# Fitting a minibinder to a DUF4242 domain

How can a small protein grip a surface that mixes oily side chains with exposed polar groups? Covering the first is favorable, but covering the second strips away water whose hydrogen bonds need replacing. This site on a DUF4242 domain-containing protein from Cyanobacteriota poses both tasks, across a helix, nearby strands and the end of the chain. Every structure and binding outcome here comes from computed models of the complex, not from measurement.

Target sequence: MTLIIVETDRPAPITPEVLADEGNRVFPCLAARKATWRYSLLSGDRRRMICSFEAPDAEAVRMSYRTAYLPFEKMWVDHLREPEGIPPVGNESALVVAEIAYPAGLSEPEQQAQWQVITQRLLPCYAERGVEWVRSHVSPDQTLILSELNAPDPALIEAAHRQVGLPLSRLWSATLLKP

Starting binder, 63 residues: GREENLSFQIYFAKSGFKQYLKENADSGKSEEELKAEFSKKFLEMFPSFPELSGEPDPFSILD

Each trial makes one mutation in the parent sequence, the best binder so far, and only a variant that ranks higher replaces it.

## 1. N5L

Binder N5, in the first helix, rests against target L177 and hydrogen-bonds to the backbone of target K178. What does leucine do here?

Result: N5L is predicted to impair binding, and the binder has no reliable placement. Leucine is similar in size, but its side chain cannot hydrogen-bond, which may explain the loss.

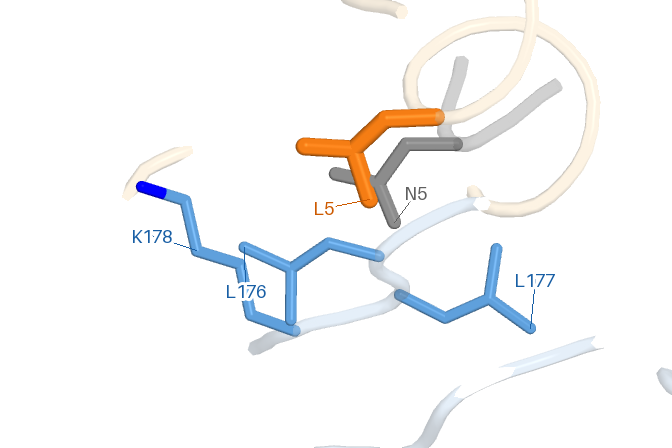
N5L near target L176, L177 and K178, with the old side chain gray, the new one orange and target residues blue. Throughout, dashed lines are the polar contacts of just the one model drawn; some don't hold up in repeat predictions, and the text doesn't count them.

## 2. M45F

In the binder's second helix, M45 lies against target F27. How does phenylalanine compare?

Result: M45F ranks lower, with an uncertain binding arrangement. Aromatic rings can pack well together, but a rigid ring may not fit the space that flexible methionine occupies.

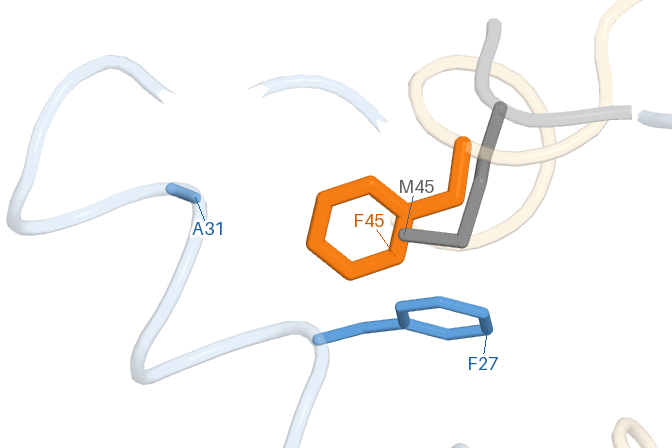
M45F beside target F27 and A31.

## 3. N5D

What if binder N5, which touches target L177 and bonds to the K178 backbone, becomes aspartate?

Result: Predicted affinity falls sharply, and no dependable complex emerges. N5D keeps the shape but swaps a hydrogen-bond donor for a negative charge, probably a poor match for backbone carbonyl oxygens.

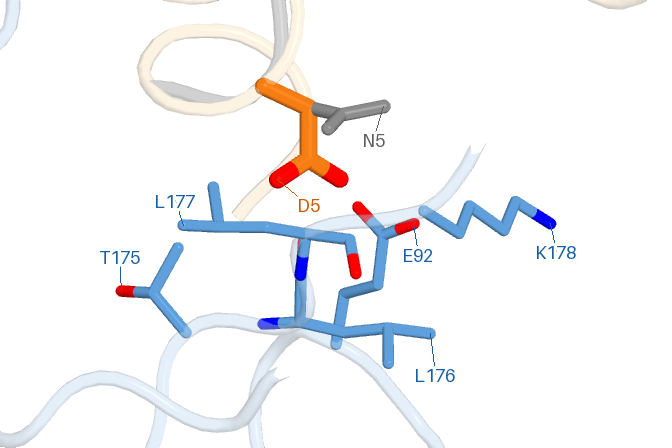
N5D laid onto the parent's pose, with target E92 and T175 through K178.

## 4. F46L

From a binder loop, F46 contacts target W37 and P179. What follows when leucine takes its place?

Result: F46L ranks far lower and cannot be positioned with confidence. Leucine is also hydrophobic, but it lacks the broad, flat face that likely suits tryptophan and proline.

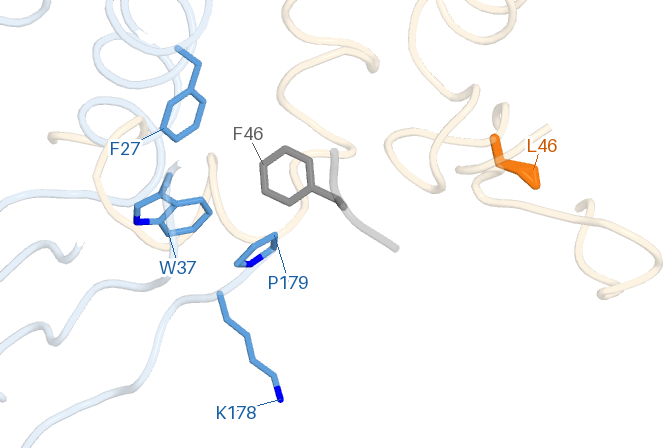
F46L overlaid on the parent's pose, with target F27, W37, K178 and P179.

## 5. Y11A

Binder Y11, in the first helix, touches target P16 and E17 and hydrogen-bonds to the latter. How does alanine fare?

Result: Y11A is predicted to improve binding and joins the parent sequence. Alanine retains only the contact with target P16, and the salt bridge from binder E4 to target R46 disappears. These losses do not explain the gain, though a smaller side chain may let the helix settle more comfortably.

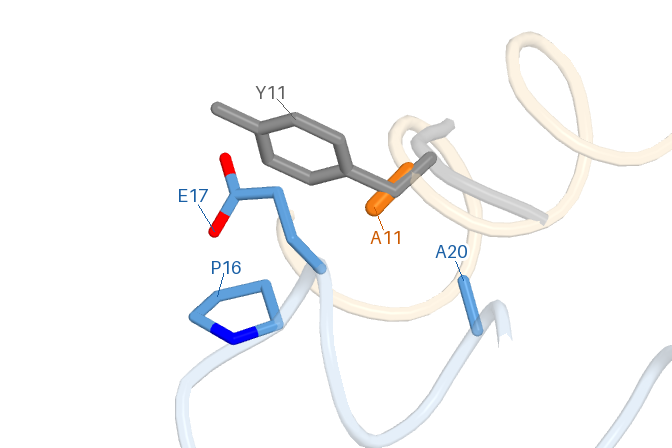
Y11A with target P16, E17 and A20.

## 6. G1H

The binder's first residue, G1, hydrogen-bonds through its backbone to target T175. What is the effect of histidine?

Result: Predicted affinity falls with G1H. Histidine touches target E92 and T175, hydrogen-bonding to T175 and to the E92 backbone. The added contacts leave the decline unexplained: touching more need not mean ranking higher.

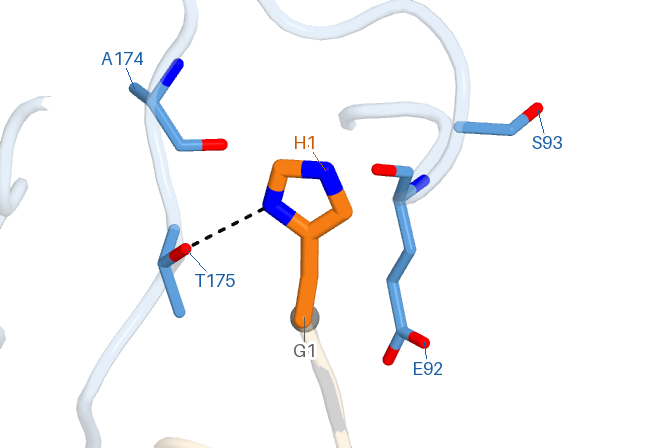
G1H among target E92, S93, A174 and T175.

## 7. R2K

Binder R2, at the start of the first helix, only grazes target E92. What happens with lysine?

Result: R2K ranks far lower, and its docking is unresolved. Both side chains are positive, and so faint an original contact does not account for so large an effect.

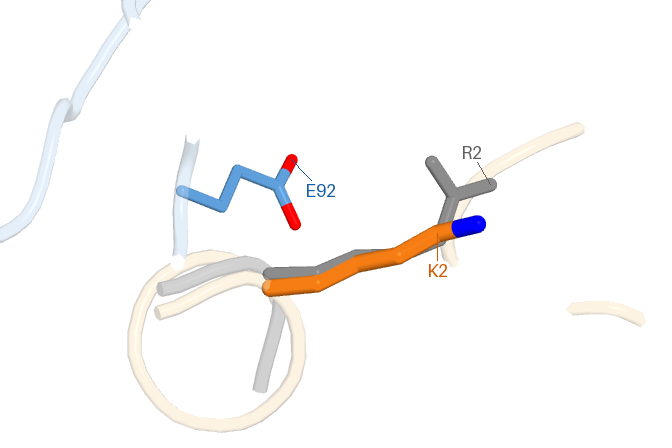
R2K placed on the parent's pose, near target E92.

## 8. F12N

Binder F12 reaches from the first helix to A20, G23, N24 and F27 on the target helix. How does asparagine perform there?

Result: F12N is predicted to impair binding severely, leaving no trustworthy pose. A short polar side chain probably cannot cover this largely nonpolar patch.

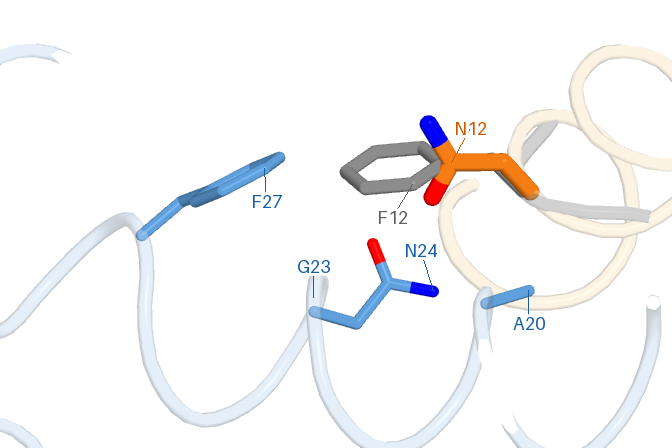
F12N superimposed on the parent's pose, with target A20, G23, N24 and F27.

## 9. G16H

Farther along the first helix, binder G16 brushes target N24. What does histidine bring?

Result: G16H ranks about the same and is not retained. The binder adopts a different pose, with histidine against target P103, so the tie says little about how histidine suits the original site.

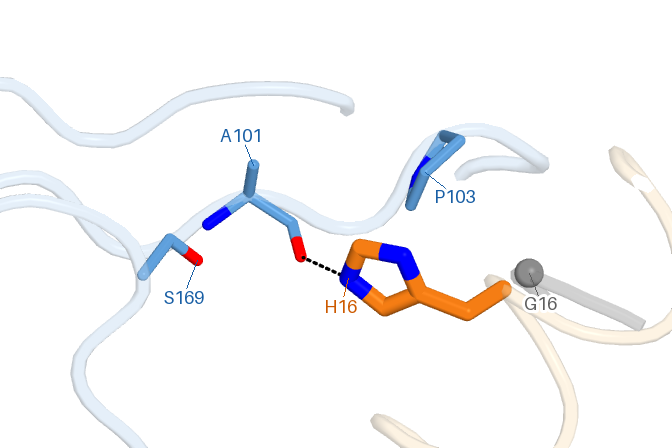
G16H with target A101, P103 and S169, the parent binder laid onto the new pose.

## 10. F8G

Binder F8, also in the first helix, nestles against target L19 and W37. What comes of substituting glycine?

Result: Predicted affinity falls steeply, and the model settles on no convincing arrangement. F8G removes a hydrophobic ring and may also loosen the helix; either could contribute.

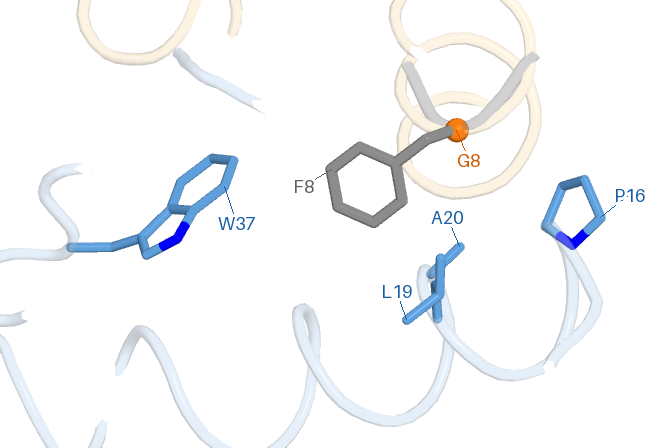
F8G mapped onto the parent's pose, with target P16, L19, A20 and W37.

## 11. F12M

What if binder F12, covering target A20, G23, N24 and F27, becomes methionine?

Result: The modelled interface improves greatly, and F12M is carried forward. Methionine covers the same residues, and its backbone hydrogen-bonds to target N24. Binder F8 now reaches target L177 and binder F46 reaches target F27, while binder A11 leaves target P16 and binder S15 loses its bond to target N24. Taken with F12N, this suggests that the patch favors a nonpolar side chain, with flexibility helping neighbors fit.

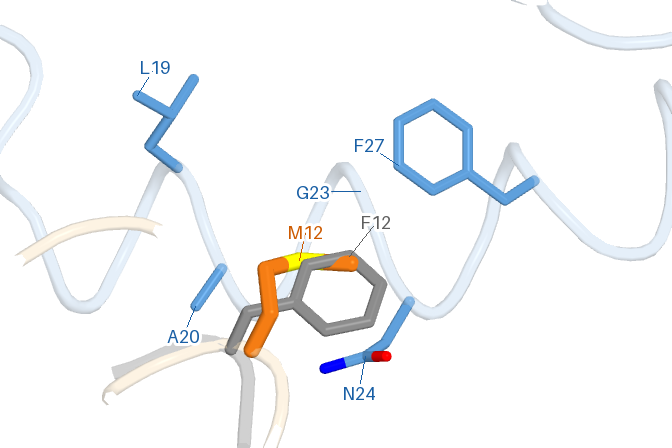
F12M facing target L19, A20, G23, N24 and F27.

## 12. F46Y

Binder F46 now sits among target F27, W37 and P179. How does tyrosine compare?

Result: F46Y ranks far lower, without a well-defined complex. Tyrosine keeps the ring, so its added hydroxyl may be crowded or buried without a partner.

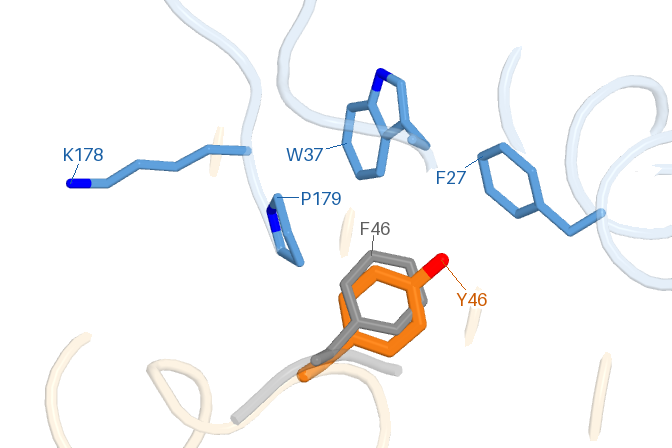
F46Y with target F27, W37, K178 and P179.

## 13. G1S

Binder G1 now makes only glancing contact with target E92, T175 and L176. What does serine do?

Result: Predicted affinity is essentially unchanged, so glycine stays. With G1S, the residue merely skims target T175 and L176, consistent with a chain end that contributes little.

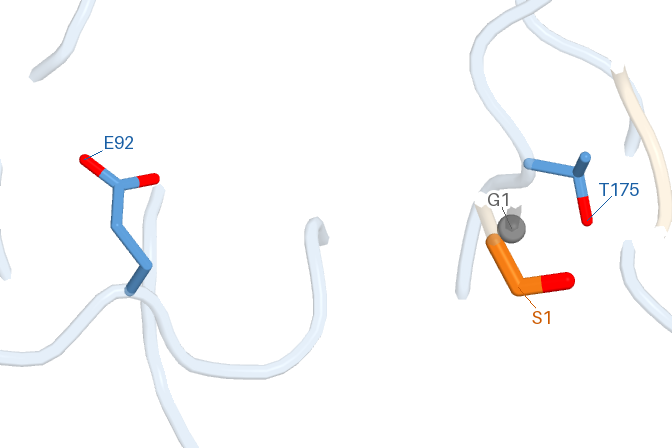
G1S near target E92 and T175.

## 14. S7E

Binder S7, in the first helix, has no persistent target contact in the parent sequence. What happens with glutamate?

Result: Predicted affinity rises, and S7E is kept. Glutamate leans on target P16, and binder A11 regains its contact there. No new salt bridge appears, so the benefit may come from longer reach or glutamate's greater tendency to form helices.

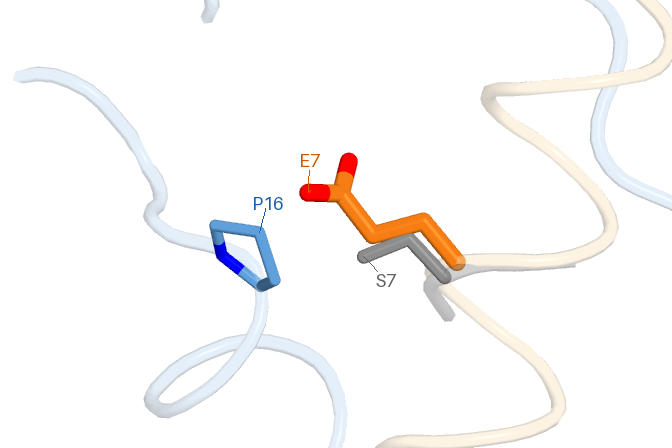
S7E next to target P16.

## 15. F46I

How does isoleucine fare in place of binder F46, which still contacts target F27, W37 and P179?

Result: F46I is predicted to impair binding greatly, and the binder's position becomes uncertain. Alongside the leucine and tyrosine variants, this points to a preference for a flat, wholly nonpolar ring.

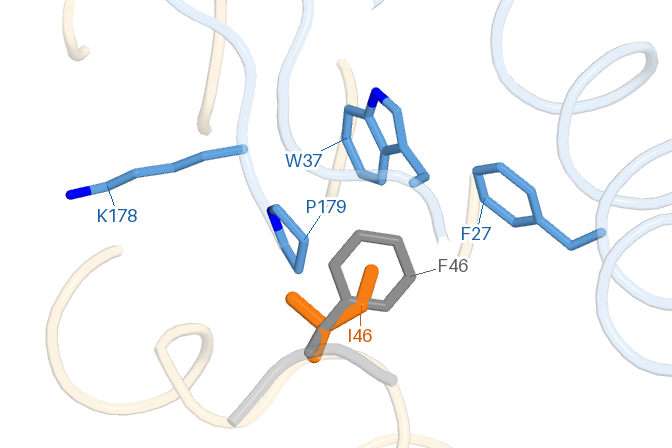
F46I laid onto the parent's pose, with target F27, W37, K178 and P179.

## 16. N5E

Binder N5 still meets target L177 and bonds to the K178 backbone. What is the effect of glutamate?

Result: The modelled interface deteriorates markedly with N5E. Glutamate hardly engages target T175 through K178. Binder F46 loses target F27, and binder P47 and S48 let go of target P179. As with aspartate, an acid that cannot donate a hydrogen bond seems ill suited here.

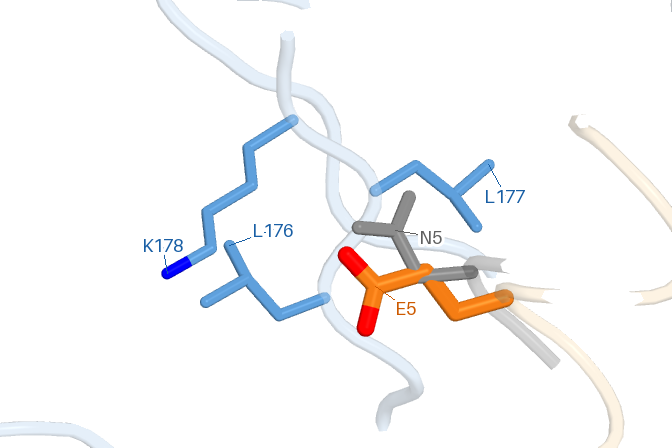
N5E beside target L176, L177 and K178.

## 17. N5Q

And what if glutamine replaces binder N5 against target L177 and the K178 backbone?

Result: N5Q ranks lower. Glutamine instead hydrogen-bonds to target E92 and touches target L176, while binder F46 loses target F27. The extra carbon probably carries the amide out of line with its former backbone partner.

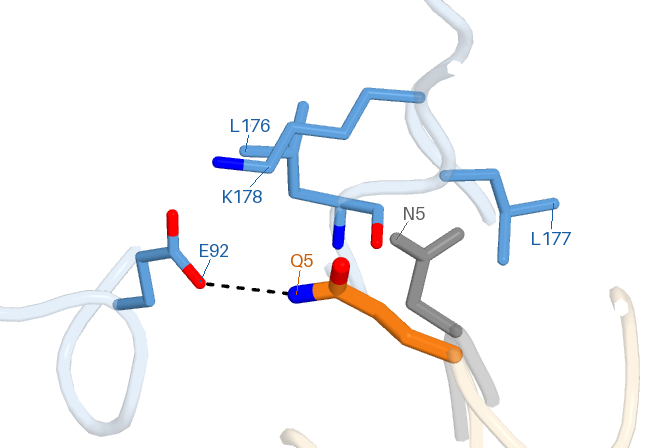
N5Q with target E92, L176, L177 and K178.

## What does this target want from a binder?

The best design combines S7E, Y11A and F12M. It ranks far higher than the start, and its interface is predicted with confidence.

Final sequence: GREENLEFQIAMAKSGFKQYLKENADSGKSEEELKAEFSKKFLEMFPSFPELSGEPDPFSILD

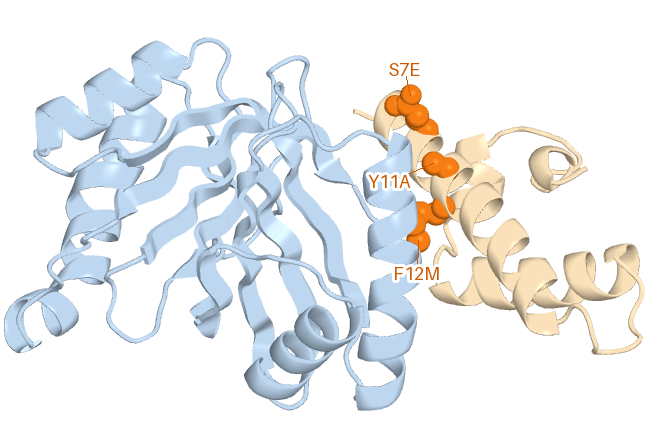
The final complex, with the target pale blue, the binder pale orange and side chains that differ from the start as orange spheres.

The predictions favor a nonpolar center of closely fitted shapes: binder F8 against target L19, W37 and L177, flexible M12 along the target helix, and binder F46 among target F27, W37 and P179. Binder M45 and P47 extend this packing. Beside it, the target's terminal backbone takes hydrogen bonds, at K178 from binder N5 and Q9 and at P179 from binder S48. Position 5 does best with asparagine's short, neutral amide. Around target P16, the models prefer glutamate at binder position 7 and small alanine at 11.

They also favor keeping binder R2, for unclear reasons, and avoiding histidine at position 1, acids at 5, glycine at 8, a short polar group at 12, phenylalanine at 45, and branched aliphatic or hydroxyl-bearing replacements at 46.